Edits to a minibinder for a Pedobacter antarcticus protein

The target is an HTH luxR-type domain-containing protein from Pedobacter antarcticus.

Target sequence: MLQHRNQLTSNAGFIYQPIGNLIDPGLTRREMEIMSYISFPDKIIAALLNISIRTVINHSVSIRRKTGCLSKGELIRYAANKQIIN

Starting binder: PLAFLNDENLTPSQALRTVLENLADPAELMVRIEAFAPPGMSPEEMRASLHEKVDNLMRFLESASDASDAEKAEMLKQLDELKEKIDAVIDRMQ

Predicted starting complex, target first:
Amino acid sequence: MLQHRNQLTSNAGFIYQPIGNLIDPGLTRREMEIMSYISFPDKIIAALLNISIRTVINHSVSIRRKTGCLSKGELIRYAANKQIIN
Amino acid sequence: PLAFLNDENLTPSQALRTVLENLADPAELMVRIEAFAPPGMSPEEMRASLHEKVDNLMRFLESASDASDAEKAEMLKQLDELKEKIDAVIDRMQ
Repeated sequence: MLQHRNQLTSNAGFIYQPIGNLIDPGLTRREMEIMSYISFPDKIIAALLNISIRTVINHSVSIRRKTGCLSKGELIRYAANKQIIN
Repeated sequence: PLAFLNDENLTPSQALRTVLENLADPAELMVRIEAFAPPGMSPEEMRASLHEKVDNLMRFLESASDASDAEKAEMLKQLDELKEKIDAVIDRMQ
């Protein structure tokens, strides 16, 4: 039974992979890059990557769908648990 | 729920200062650099990409109307130092 796929509630992958790999929840390289900065304010993420804040939001929606996280706060915790951020 | 309000209420210079304070910790910087390094990316490619991101932050700071020239000069110095810290971390990864 597939449910929310965030790492706090699912063991479906049993995959411990290097963070730069797309195997875990199927994040693209750009999505992984967003996750490496997820604890930063969205306007700083947008500046860092030279993209619009709308684009940051759209990536965040996609990431939440793939990970099962329901909020930016849950994404931050997810990234910390995966050692993407401290 | 106050975390999202704090994020939305930050002025451009406040938002950047928060990031610079976070990245002053070498352990935090190392974690982020390692997370950015997908298999097959060379140290030179990683350095160039991360320097470009710091340059993007410098442009963001330059456009920040809420910061004085003195504040911008101080934060530009911190951004230059961040480039040096990035280089040091990358050198240690090899």

All structures and binding outcomes here are computed, and none has been measured experimentally.

Q: Would K53M and N56L hurt how the parent (the best binder so far, here the starting one) sticks to the target?

A: Yes, they are predicted to hurt badly. In the parent's fourth helix, Lys53 forms a salt bridge with target Glu33, and Asn56 hydrogen-bonds to the backbone of target Leu48. The candidate has no reliable docking, plausibly because hydrophobic side chains can make neither bond.

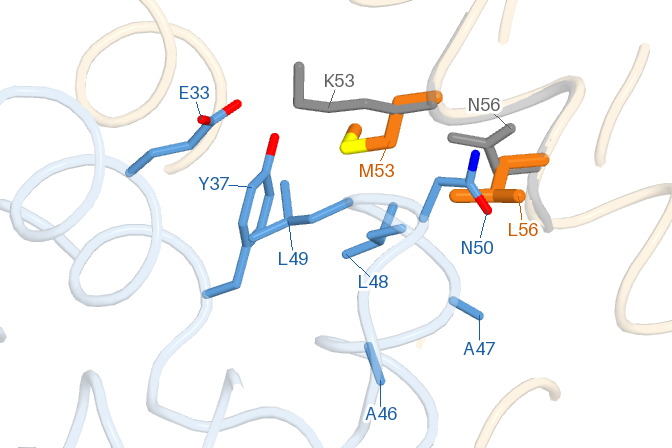
K53M and N56L on the parent's pose near target Glu33, Tyr37 and Leu48, with old side chains gray, new ones orange and target residues blue. Each close-up shows one of several predicted models, with close polar atoms joined by dashes; only those that persist from model to model count as bonds in the text.

Q: Evaluate K53R with F60L: better binder, worse binder, or equivalent?

A: A much worse binder is predicted, with its placement uncertain. Arginine keeps the charge of Lys53 but changes its shape, while leucine is smaller than Phe60, which rests against target Lys43, Ile44 and Ala47. Either edit could spoil the fit.

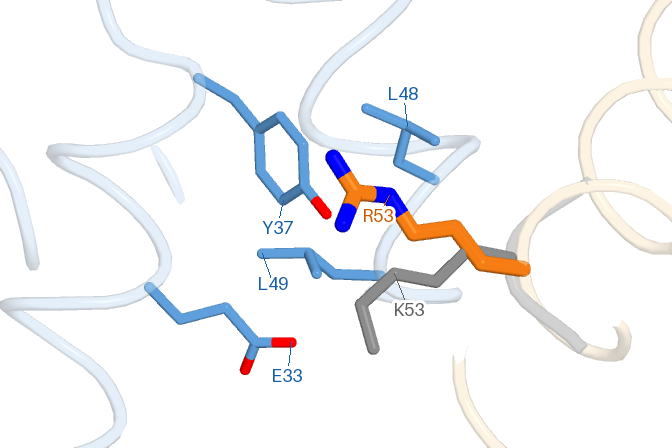
K53R on the parent's pose near target Glu33, Tyr37 and Leu48.

Q: Are A35G and L79F deleterious to binding?

A: Yes, strongly so in the model. Ala35, in the third helix, packs against target Ile84, whereas Gly35 only grazes target Ser36. The binder shifts, and its Arg32 loses a hydrogen bond to the Ser36 backbone. Glycine may cost both packing and helix stability, though an indirect effect of Phe79, which has no lasting target contact, remains possible.

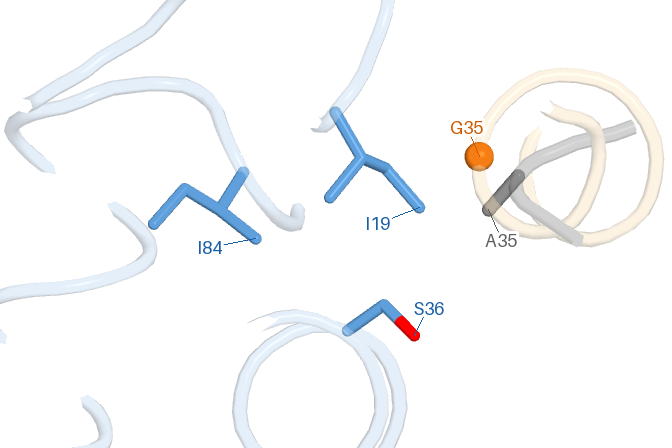
A35G with target Ile19, Ser36 and Ile84.

Q: With E28I, A35R and P39S, does the binder become less sticky?

A: No, it is predicted to become stickier, and this candidate becomes the parent. In a shifted pose, Arg35 packs against target Gln83 and hydrogen-bonds to its backbone, a reach alanine lacks. Ile28 still touches target Asn86 but gives up the hydrogen bond of Glu28, and the binder's loop residue Ser39 makes no stable contact. Arg35 may help, but its effect is not isolated.

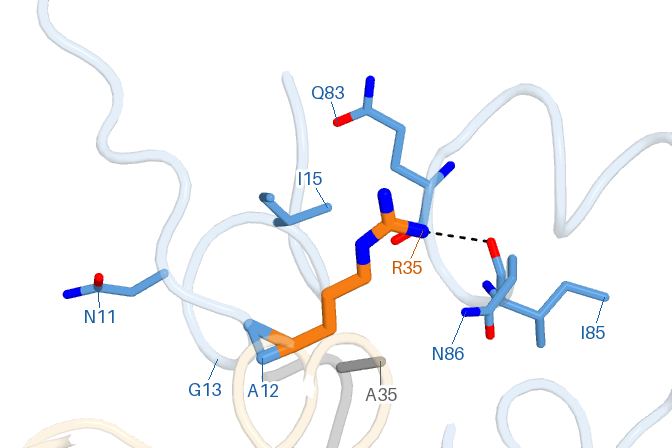
A35R with target residues including Gln83, Ile85 and Asn86.

Q: Imagine a version differing from the parent only by F4K, D7S and R32K. How would its affinity compare?

A: Predicted affinity is roughly unchanged, so the parent stays. In the first helix, Ser7 loses the salt bridge from Asp7 to target Lys72 and a hydrogen bond to the backbone of target Asp42. The pose shifts and the binder's Glu8 takes over that hydrogen bond, perhaps compensating. Lys32 keeps Arg32's contacts with target Ser36 and Phe40 but drops the bond to target Ser39. Position 4 stays off the interface.

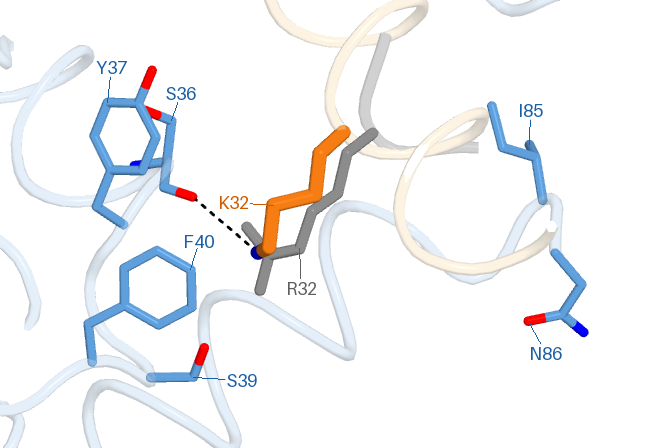
R32K with target residues including Ser36, Ser39 and Phe40.

Q: Before I order F4Y, A15Y and R35M, do they hurt binding?

A: Yes, predicted binding suffers severely, and no dependable pose emerges. Ala15, in the second helix, sits against target Pro41 and Ile44, where tyrosine may be too large. Methionine also cannot make Arg35's side-chain hydrogen bonds.

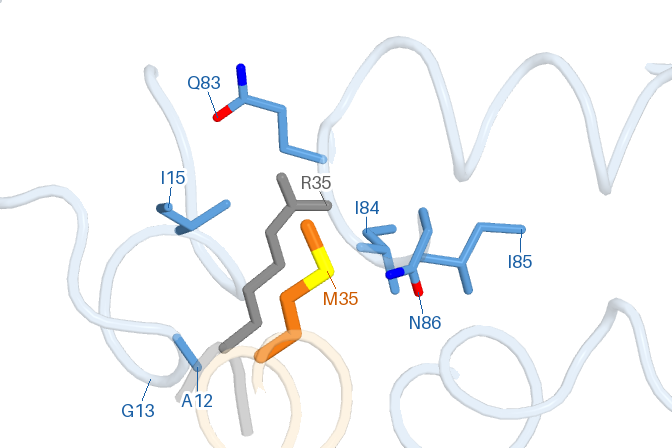
R35M on the parent's pose near target Gln83, Ile84 and Ile85.

Q: Would A15F, L16N and N56Y hurt how the binder sticks?

A: Yes, a large loss is predicted, with no settled docking. Position 15 again receives a bulky ring, polar asparagine replaces the Leu16 that covers target Ile44, and tyrosine may not fit where Asn56 bonds to target Leu48.

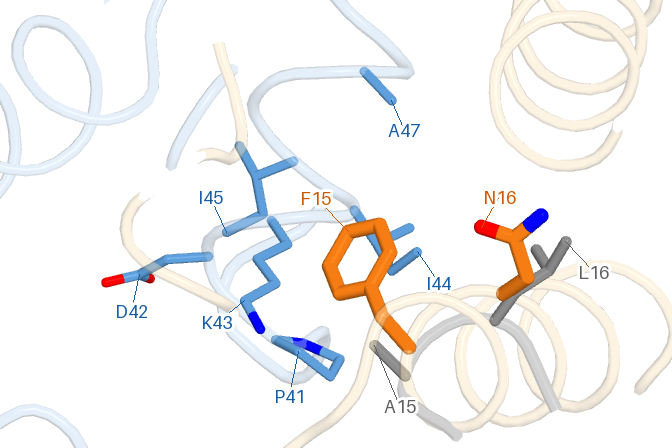
A15F and L16N on the parent's pose near target Pro41, Lys43 and Ile44.

Q: Evaluate L5I, A15M, E34K and F60E: better, worse, or equivalent?

A: Much worse, by prediction, and the binder cannot be placed reliably. Leu5 and Glu34 have no regular target contact in the parent. Likelier causes are crowding at position 15 and a charge replacing Phe60's ring beside nonpolar target Ile44 and Ala47.

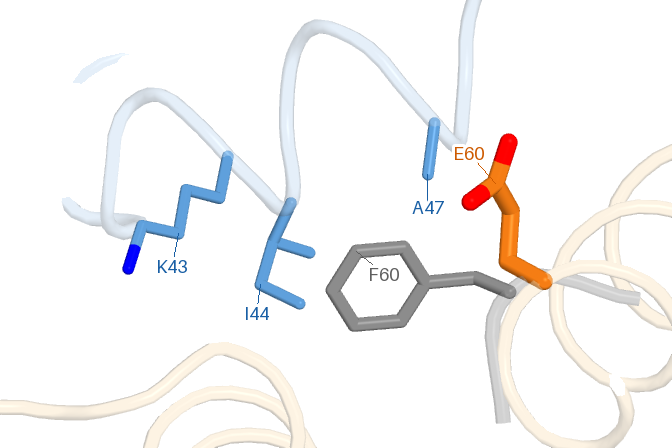
F60E on the parent's pose near target Lys43, Ile44 and Ala47.

Q: Are F4W, V19M and R32V deleterious to binding?

A: Yes, they are predicted to be highly deleterious, leaving the pose unresolved. Val19, in the second helix, fits against target Phe40 and Ile44, where methionine may be too long. Valine at 32 cannot hydrogen-bond to target Ser36 as arginine and lysine do.

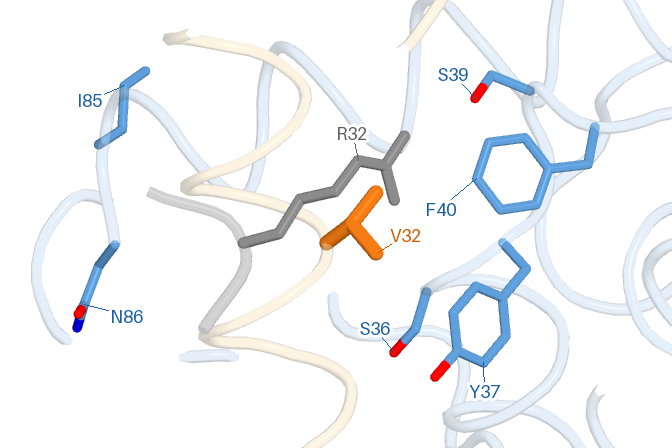
R32V with target residues including Ser36, Ser39 and Phe40.

Q: With R35G, P38R and F60M, does the binder become less sticky?

A: Yes, far less sticky in the model, with no trustworthy arrangement. Glycine removes the side chain that reaches target Gln83, and flexible methionine may not match Phe60's broad packing surface. The parent's Pro38 lies in a loop without firm target contact, so its part is unclear.

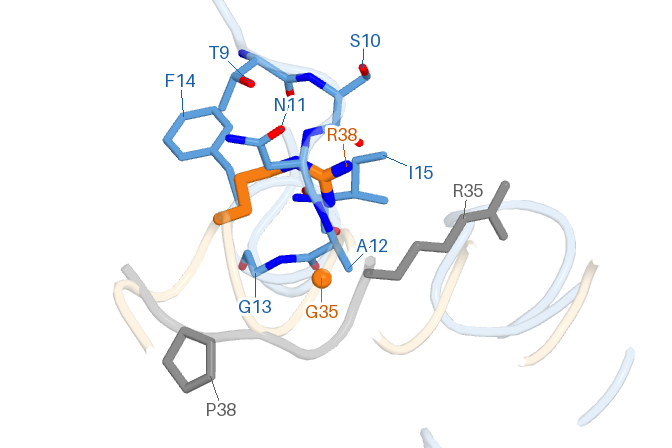
R35G and P38R on the parent's pose near target Thr9 through Ile15.

Q: Imagine the parent with only N22Q and V31G. How would its affinity compare?

A: Predicted affinity is higher, and both edits carry forward. Asn22, in the second helix, only brushes target Phe40. Gln22, one carbon longer, packs against target Ser39 and Phe40 and hydrogen-bonds to both the backbone and side chain of that serine. Gly31 gives up most of Val31's contact with target Asn86, while the binder's Ala27 gains a backbone hydrogen bond there, perhaps through a closer approach. Arg32 loses its bond to target Ser36. Neither edit is tested alone.

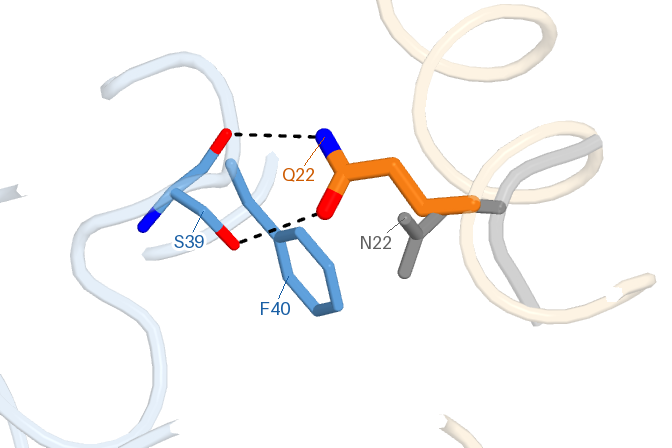
N22Q with target Ser39 and Phe40.

Q: Before I order E8D, L16P and I28A, do they hurt binding?

A: Yes, binding is expected to suffer greatly, and no convincing pose remains. Proline probably disrupts the helix that holds Leu16 against target Ile44, and alanine offers target Asn86 less surface than Ile28. Glu8 only skims target Lys43 in this parent.

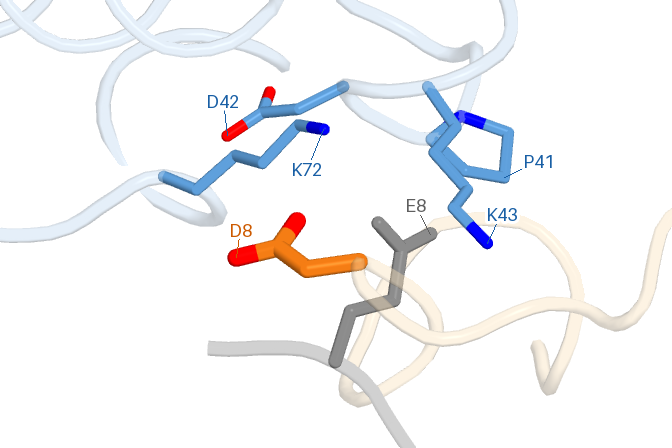
E8D with target Pro41, Asp42, Lys43 and Lys72.

Q: Would P1V, L16Y, V19R and R35A hurt how the binder sticks?

A: Yes, they are predicted to hurt greatly, leaving the docking in doubt. Bulky tyrosine and charged arginine probably suit target Phe40 and Ile44 poorly. Alanine removes Arg35's bond to target Gln83, although the starting binder docks with Ala35. Pro1 lies outside the interface.

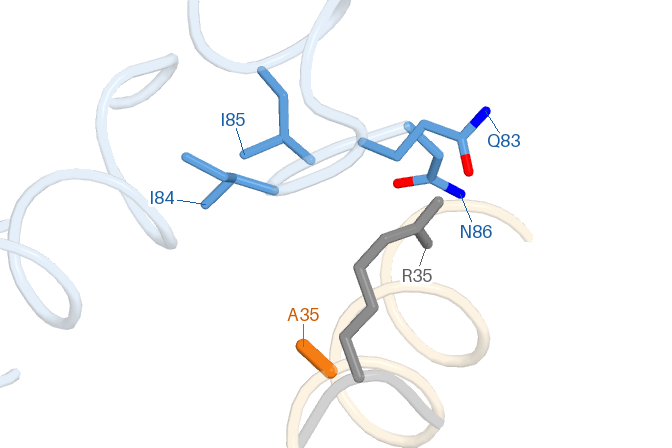
R35A on the parent's pose near target Gln83 through Asn86.

Q: Evaluate L16M with V19E: better, worse, or equivalent?

A: Far worse, as modelled, without a credible pose. Both parent residues cover target Ile44. Methionine stays hydrophobic, so burying the charge of Glu19 is the likelier problem, although Met16 is not tested separately.

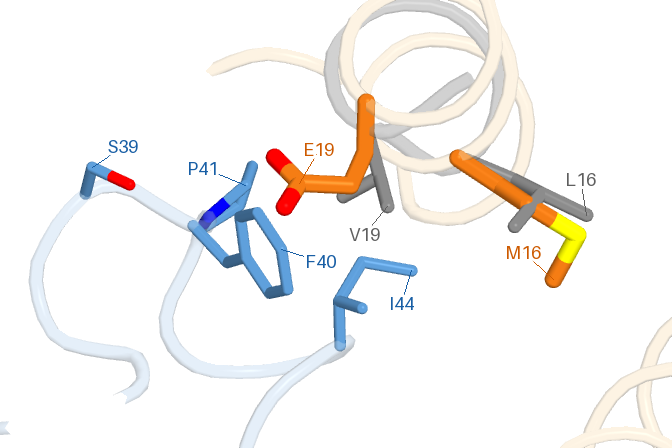
L16M and V19E on the parent's pose near target Phe40, Pro41 and Ile44.

Q: Are N6F, T11P, S39P and E71V deleterious to binding?

A: No, they are predicted to be advantageous, and this candidate becomes the parent. Their own contacts do not explain it: position 11 still just grazes target Lys43, and the others, including the restored Pro39, hold no lasting contact. Elsewhere, the binder's Glu8 gains a salt bridge with target Lys72, while also approaching the like-charged target Asp42. The prolines may stiffen their loops.

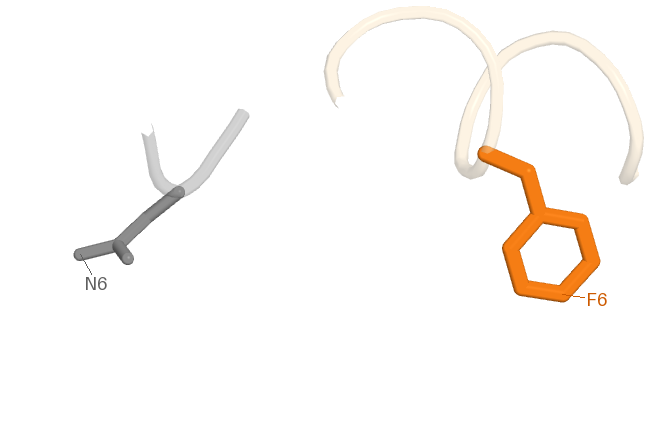
N6F with the old binder laid onto the new pose and no target residue close enough to draw.

Q: With L23M, R35M and N56P, does the binder become less sticky?

A: Yes, it is predicted to be much less sticky. Met23 loses Leu23's packing against target Phe40, Met35 loses Arg35's hold on target Gln83, Ile85 and Asn86, and Pro56 scarcely reaches target Leu48. Proline may also distort the fourth helix. The binder shifts, and its Ala27 and Ile28 let go of target Asn86.

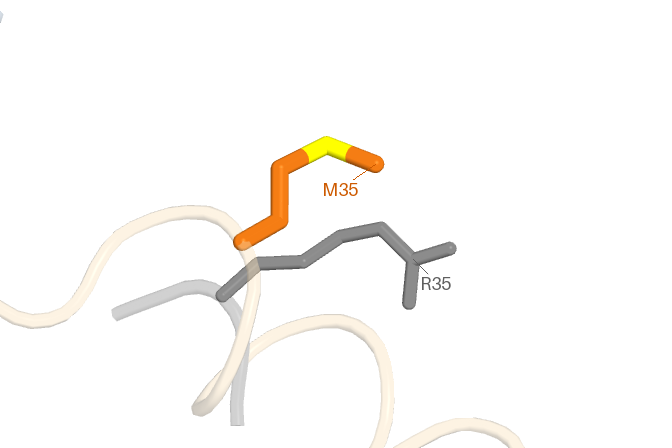
R35M with the old binder laid onto the new pose and no target residue close enough to draw.

The best design overall carries N6F, T11P, N22Q, E28I, V31G, A35R and E71V. It is predicted to bind far better than the starting binder, with a confidently modelled interface.

Final binder: PLAFLFDENLPPSQALRTVLEQLADPAILMGRIERFAPPGMSPEEMRASLHEKVDNLMRFLESASDASDAVKAEMLKQLDELKEKIDAVIDRMQ

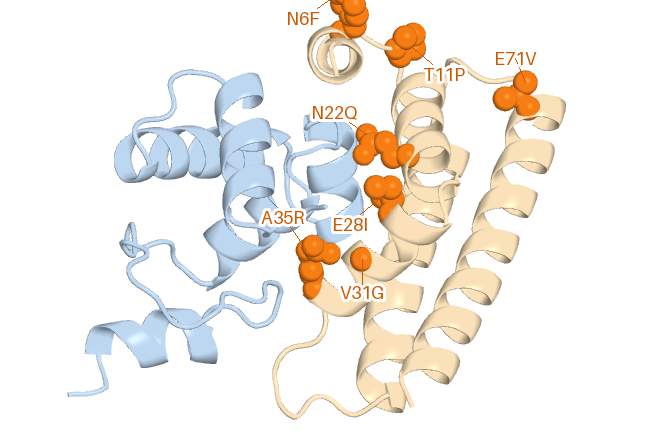
The final complex, with the target pale blue, the binder pale orange and side chains that differ from the start as orange spheres.

The predictions favor close nonpolar packing over target Phe40, Pro41, Ile44, Ala47 and Leu48. The binder supplies it with small Ala15, aliphatic Leu16, Val19, Leu23 and Leu57, and aromatic Phe60.

Around that core, they favor polar side chains with suitable reach: Glu8 to target Lys72, Gln22 to target Ser39, Lys53 to target Glu33, and Asn56 to the backbone of target Leu48. At the target's C-terminal end, binder Ala27 and Arg32 hydrogen-bond to Asn86, Ile28 packs against it, and Arg35 bonds to the backbone of Gln83. Lysine appears tolerable at binder position 32 in an earlier parent.

The predictions disfavor bulk at binder position 15, long or charged residues at 19, proline within the contacting helices, and replacing Leu16, Arg35, Lys53, Asn56 or Phe60. Since every candidate combines edits, these preferences are inferences from the combinations.